Client: I have a nanobody design against the archaeal twitching motility protein PilT. How does it sit on the target?

Target sequence: MVMRKMKVVADTNFLLMPFQFKINLDAELRRLFGKYEVYVPSAVLEELENIGATDAKAALKLASRYRVVKCPECMEADECVLWVAKSIGGAVMTNDKVLREWARREGLAVVYMRGKSHLVCDGVQ

Starting nanobody: QVQLVESGGGLVQAGGSLRLSCAASGFTDDIIWMAWYRQAPGKEREWVAAILFAVGLTKYADSVKGRFTISRDNAKNTVYLQMNSLKPEDTAVYYCYVNSRRDYWGQGTQVTVSA

Consultant: Numbering sequentially along each chain, rather than by an antibody scheme, binder Trp33, Ala50 and Leu52 gather around the target's helical Trp83. Binder Trp33 also lies along the target loop from Lys70 to Pro72 and hydrogen-bonds to the Lys70 backbone. From the nanobody framework, Tyr37 hydrogen-bonds to target Glu73, and Trp47 rests against target Cys74. Binder Ile32 meets target Val69 and Ile88, while binder Asp30, Lys59 and Arg101 form salt bridges with target Lys7, Glu79 and Glu37, respectively.

These structures, and every gain, loss or unchanged outcome, are computed rather than measured.

Client: What does K59A do in CDR2?

Consultant: It is predicted to impair binding severely. Binder Lys59 lies against target Cys74 and Met75 and pairs its charge with target Glu79. Alanine has neither the reach nor the charge, and the mutant cannot be placed reliably on the target. Either loss could be responsible.

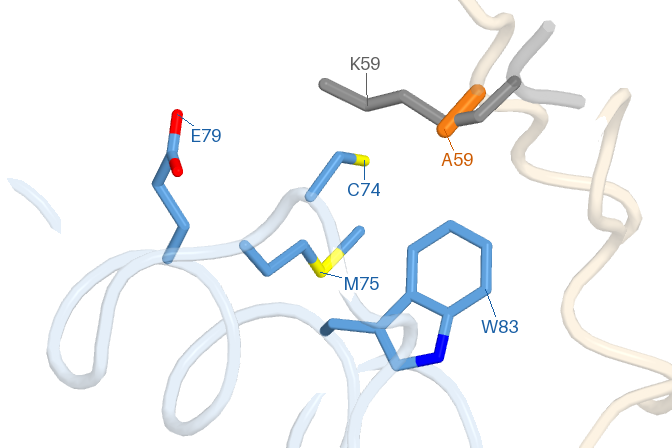
K59A beside target Cys74, Met75, Glu79 and Trp83, with the old side chain gray, the new one orange and target residues blue. The close-ups each come from a single predicted structure, whose polar contacts are dashed; only those that persist from model to model count as bonds in the text.

Client: And S100L, in CDR3?

Consultant: This mutant ranks far worse than the starting design. Binder Ser100 makes a backbone hydrogen bond with target Arg67, whereas leucine leaves no trustworthy binding arrangement. A larger side chain may keep the loop from approaching closely enough.

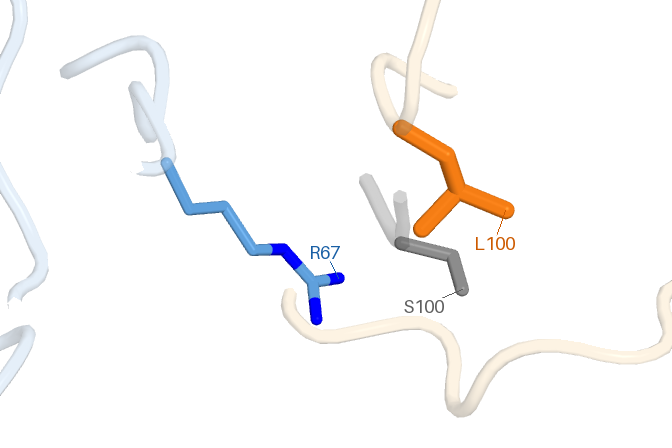
S100L shown with target Arg67.

Client: How does I32L fare in CDR1?

Consultant: It is far more likely to bind, by the model, and becomes the baseline for subsequent mutations. Leucine keeps isoleucine's hydrophobic contacts with target Val69 and Ile88, though the backbone hydrogen bond with target Ser87 goes. Elsewhere, binder Trp47 gains contact with target Pro72, and binder Asp30 loses its salt bridge to target Lys7. Moving the side chain's branch outward may let the nanobody settle more comfortably, outweighing the lost polar interactions.

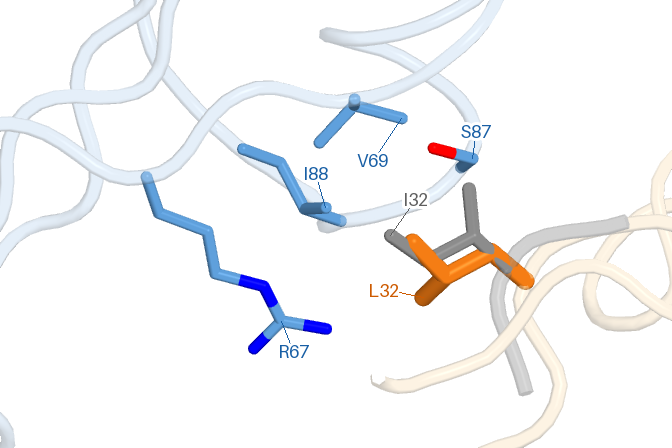
I32L among target Arg67, Val69, Ser87 and Ile88.

Client: On that baseline, what about Y97H in CDR3?

Consultant: It ranks much lower. Binder Tyr97 only grazes target Lys70, yet with histidine the model finds no convincing placement. So faint a contact does not explain the result; tyrosine may help support the nanobody's own binding surface.

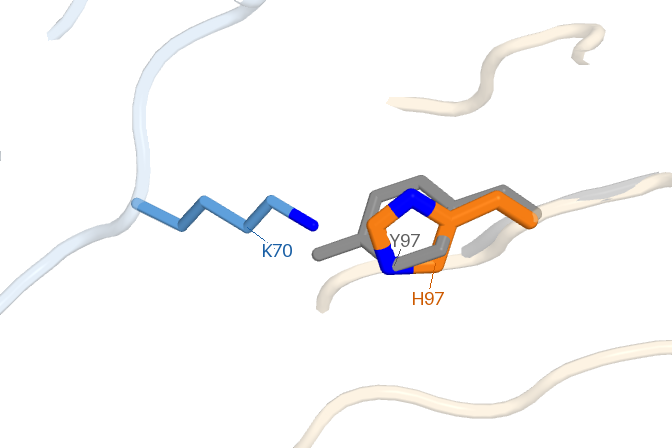
Y97H near target Lys70, with the mutant laid onto the earlier design's pose.

Client: What happens with L52F in CDR2?

Consultant: Binding is predicted to be greatly impaired. Leucine in the baseline lies against Trp83, Lys86 and Ser87 of the target helix. Phenylalanine keeps Trp83 but otherwise meets target loop residues Pro72 and Met75. Binder Ala54 gains contact with target Ser87, while binder Leu32, Trp33 and Trp47 lose target Ile88, Cys71 and Pro72, respectively. The ring seems to fit only by disturbing its neighbours.

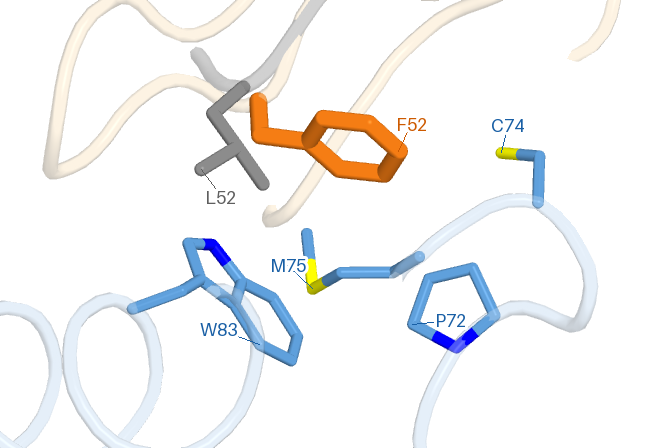
L52F with target Pro72, Cys74, Met75 and Trp83, the old binder laid onto the new pose.

Client: How about N99G in CDR3?

Consultant: By the model, this mutant is much less likely to bind. Binder Asn99 just brushes target Val69 and Lys70, and the glycine version has no dependable pose. Glycine frees the backbone, so it may loosen the shape of CDR3.

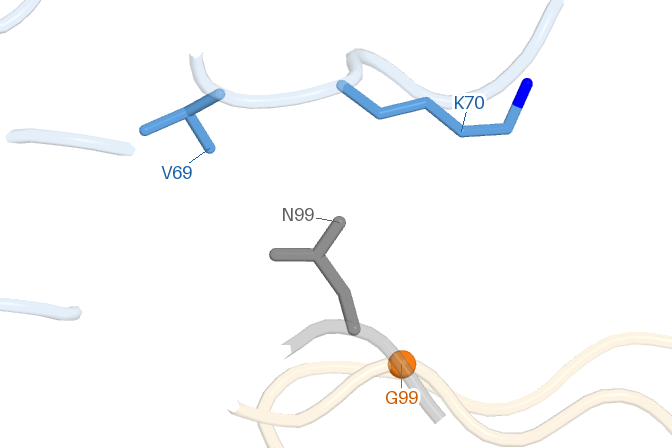
N99G beside target Val69 and Lys70.

Client: And N99S at the same position?

Consultant: It ranks about level with the baseline, which keeps Asn99. Serine retains a light touch on target Val69 but none on Lys70. That suggests glycine's problem lies in flexibility more than in losing asparagine's amide.

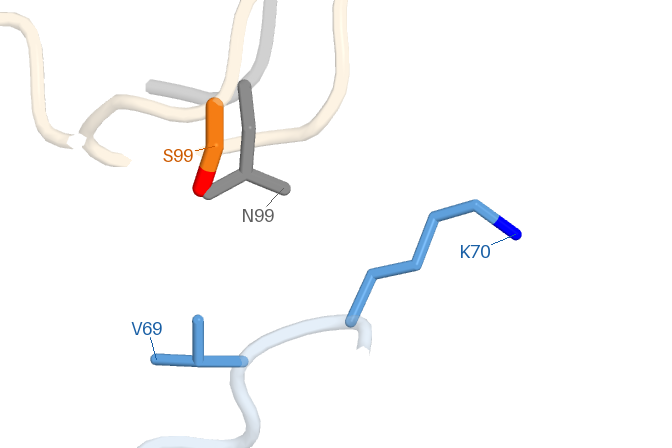
N99S beside target Val69 and Lys70.

Client: What does Y97R do?

Consultant: It ranks far worse. Tyrosine's marginal contact with target Lys70 gives way to a complex the model cannot settle on. Arginine might repel that lysine, but the usually neutral histidine also fares badly, so losing tyrosine's particular shape is the simpler inference.

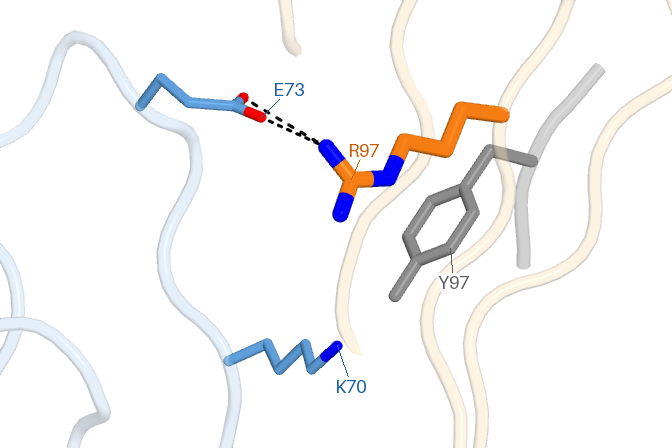
Y97R shown with target Lys70 and Glu73.

Client: What about L57D in CDR2?

Consultant: This mutation is predicted to improve binding, and it joins I32L in the baseline. Leucine rests on target Trp83, whereas aspartate forms a salt bridge with target Lys86. Binder Ala50 also gains contact with target Pro72. The new carboxylate sits near the similarly charged target Glu106, but the pairing with lysine appears to outweigh that repulsion.

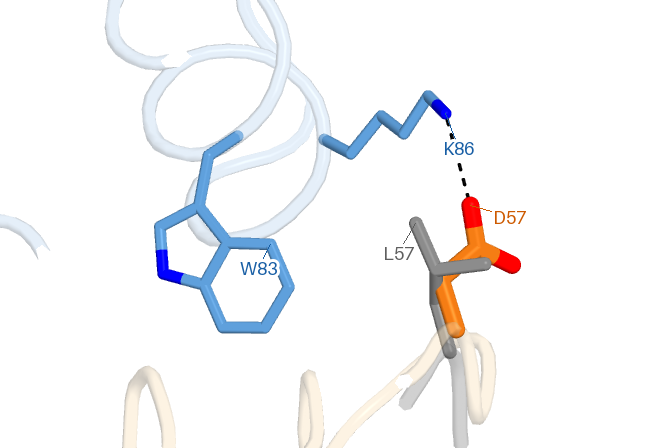
L57D beside target Trp83 and Lys86.

Client: How does L52Y compare with this baseline?

Consultant: It ranks far lower. Tyrosine keeps target Trp83 and reaches Pro72, but gives up leucine's contacts with target Lys86 and Ser87. Binder Ala54 picks up target Ser87, binder Ala50 loses target Pro72, and binder Asp57 is no longer near target Glu106. As with phenylalanine, an aromatic ring appears to shift CDR2 on the helix.

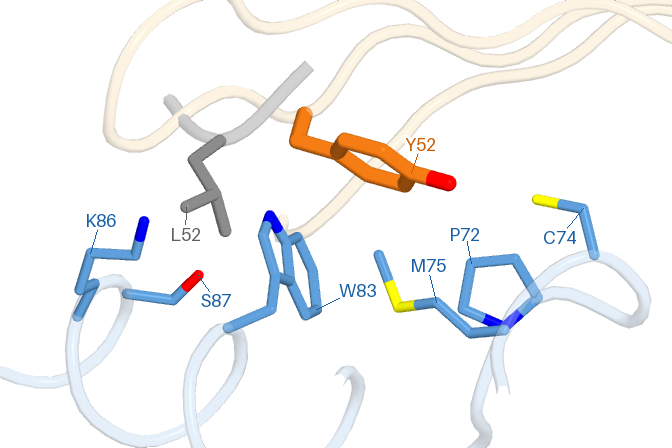
L52Y among target Pro72, Cys74, Met75, Trp83, Lys86 and Ser87.

Client: And S100K?

Consultant: The mutant is less likely to bind, by the model. The backbone hydrogen bond with target Arg67 disappears, and lysine finds no lasting partner. Both its length and its positive charge may be awkward near that arginine.

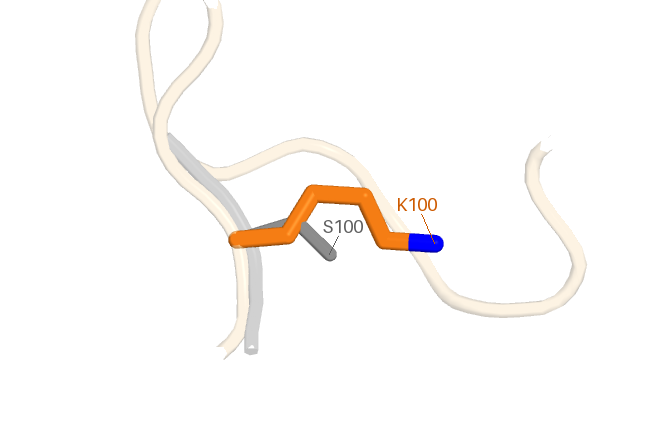
S100K, with no target residue close enough to be drawn.

Client: What comes of D30Y in CDR1?

Consultant: It ranks worse. Binder Asp30 by now only skims target Lys7, and tyrosine adds merely glancing contacts with target Ser87 and Ile88. Meanwhile, binder Leu32 loses target Ile88 and binder Ala50 loses target Pro72. The ring seems to cost more packing than it supplies.

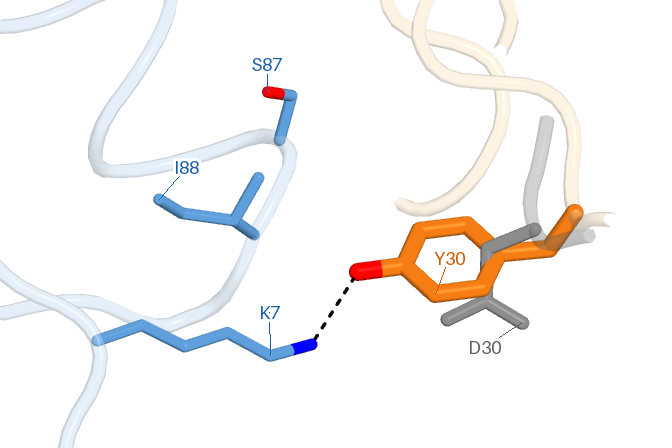
D30Y near target Lys7, Ser87 and Ile88.

Client: How does R101K in CDR3 fare?

Consultant: Predicted binding is essentially unchanged, and Arg101 stays. In the baseline it sits near another positive charge, target Arg67. Lysine makes only slight contact there but is still positive, so the swap probably changes little electrostatically.

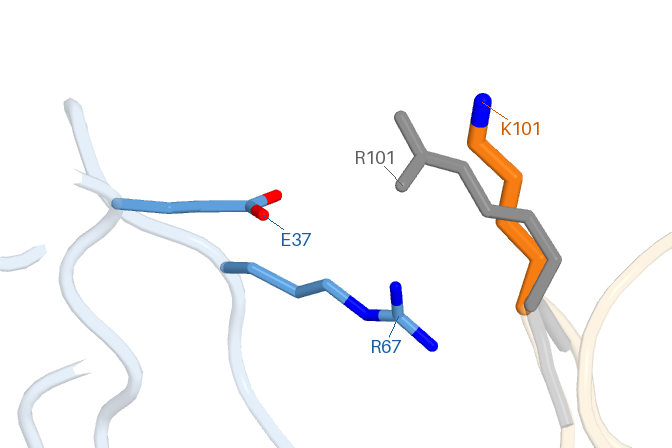
R101K shown with target Glu37 and Arg67.

Client: What about S100V?

Consultant: It is predicted to impair binding sharply. Valine loses the backbone hydrogen bond with target Arg67 and makes no consistent contact of its own. A new salt bridge between binder Asp103 and target Lys70 does not compensate. Leucine, lysine and valine are all larger than serine, suggesting that this position needs to stay small.

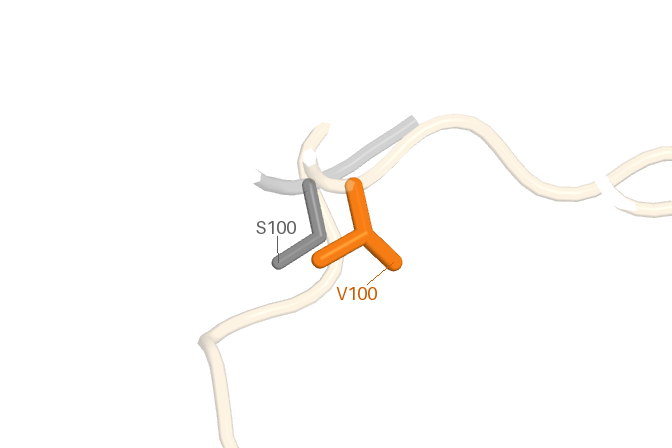
S100V, with no target residue near enough to show.

Client: And L52I?

Consultant: This mutant ranks higher, so the baseline now carries I32L, L57D and L52I. Isoleucine meets target Trp83, Lys86 and Ser87, just as leucine does, so the contact partners do not explain the gain. Branching closer to the backbone may fit the helix more snugly without adding bulk.

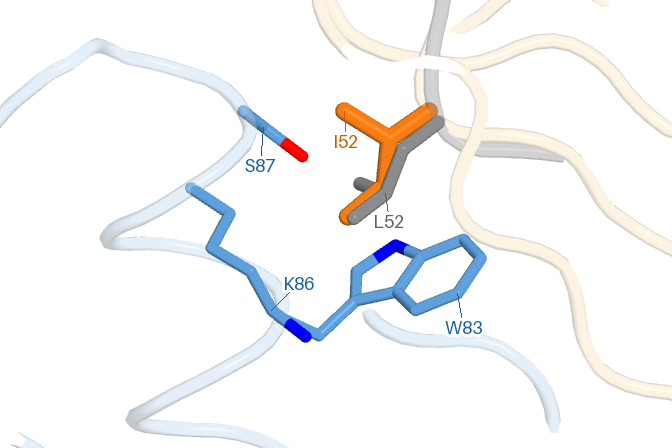
L52I against target Trp83, Lys86 and Ser87.

Client: From there, what does I52F do?

Consultant: The model makes it far less likely to bind. Phenylalanine holds on to target Trp83 but loses Lys86 and Ser87. Binder Trp33 comes off target Trp83, binder Ala50 leaves target Pro72, and binder Asp57 moves away from target Glu106. New contacts, binder Trp47 with target Cys74 and binder Tyr97 with target Lys70, do not make up for it. Again, a ring seems too bulky here.

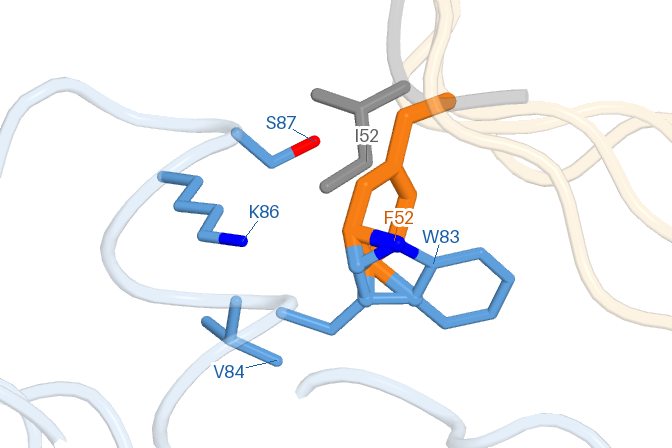
I52F with target Trp83, Val84, Lys86 and Ser87.

Client: What is the effect of N99E?

Consultant: It ranks about the same and is not kept. Where asparagine only brushes target Val69 and Lys70, glutamate lies against both and hydrogen-bonds to the Lys70 backbone. Binder Asp103 also gains a salt bridge with that lysine. The cost of pulling charged groups out of water may offset these additions.

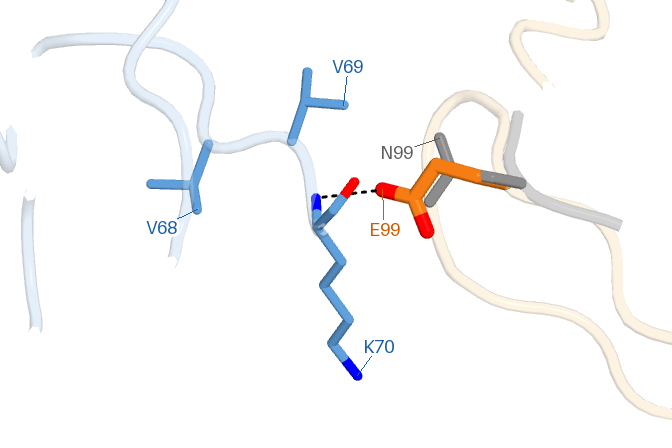
N99E alongside target Val68, Val69 and Lys70.

Client: How about V55T in CDR2?

Consultant: The mutant is about as likely to bind, by the model, so Val55 remains. Valine and threonine have similar shapes, and each scarcely reaches target Lys86. This peripheral spot seems indifferent to the hydroxyl.

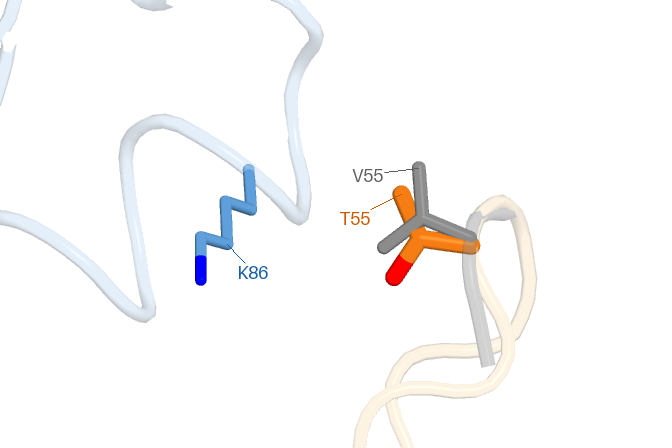
V55T near target Lys86.

Client: And D103E in CDR3?

Consultant: Its ranking hardly moves, and the baseline keeps Asp103. Aspartate makes only faint contact with target Lys70, while the longer glutamate forms a salt bridge with it. Such pairs often add little when water competes for them, which may apply here.

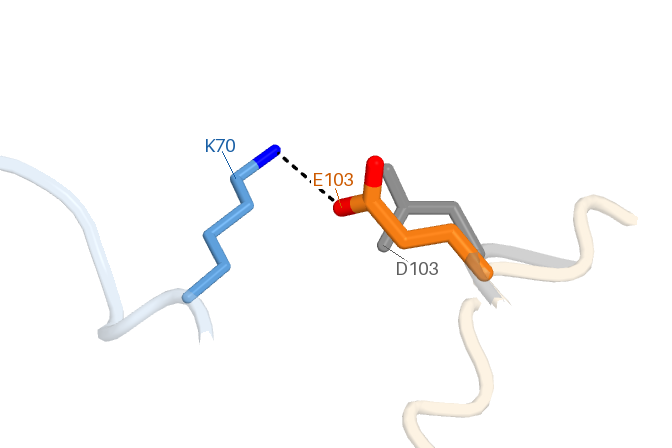
D103E beside target Lys70.

Client: Which design comes out best overall?

Consultant: The one carrying I32L, L52I and L57D. It ranks far better than the start, and its interface is predicted with confidence.

Final nanobody: QVQLVESGGGLVQAGGSLRLSCAASGFTDDILWMAWYRQAPGKEREWVAAIIFAVGDTKYADSVKGRFTISRDNAKNTVYLQMNSLKPEDTAVYYCYVNSRRDYWGQGTQVTVSA

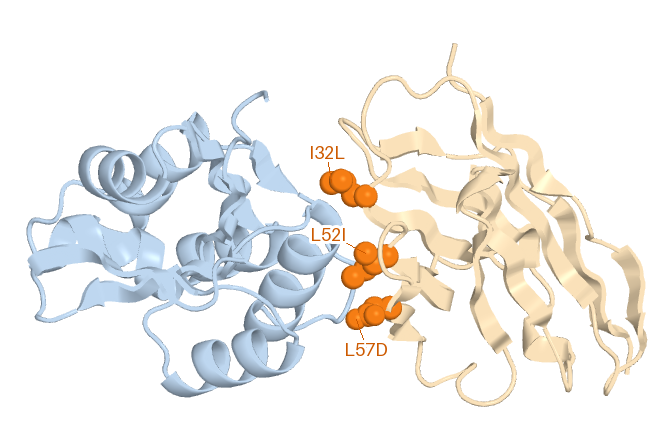
The whole final complex, with the target pale blue, the binder pale orange and the side chains that differ from the start as orange spheres.

Client: So what does this target want from a binder?

Consultant: The predictions favor a close hydrophobic fit around target Trp83 and Pro72, supplied by binder Trp33, Trp47, Ala50 and Ile52. Binder position 52 does best with a branched aliphatic side chain, isoleucine ahead of leucine. Position 32, facing target Val69 and Ile88, prefers the reverse.

Around that core, they favor complementary charges: binder Lys59 for target Glu79, and binder Asp57 for target Lys86. Hydrogen bonds link binder Trp33, Tyr37 and Ser100 to target Lys70, Glu73 and Arg67, respectively. The roles of binder Trp33, Tyr37, Trp47 and Ala50 rest on modelled contacts alone, since no mutant tests them.

On the binder, the predictions argue against aromatic rings at 52, tyrosine at 30, larger residues at 100, glycine at 99, alanine at 59, and histidine or arginine in place of Tyr97. Conservative swaps at 55, 101 and 103 are tolerated, but extra polar contacts with target Lys70 bring no predicted gain.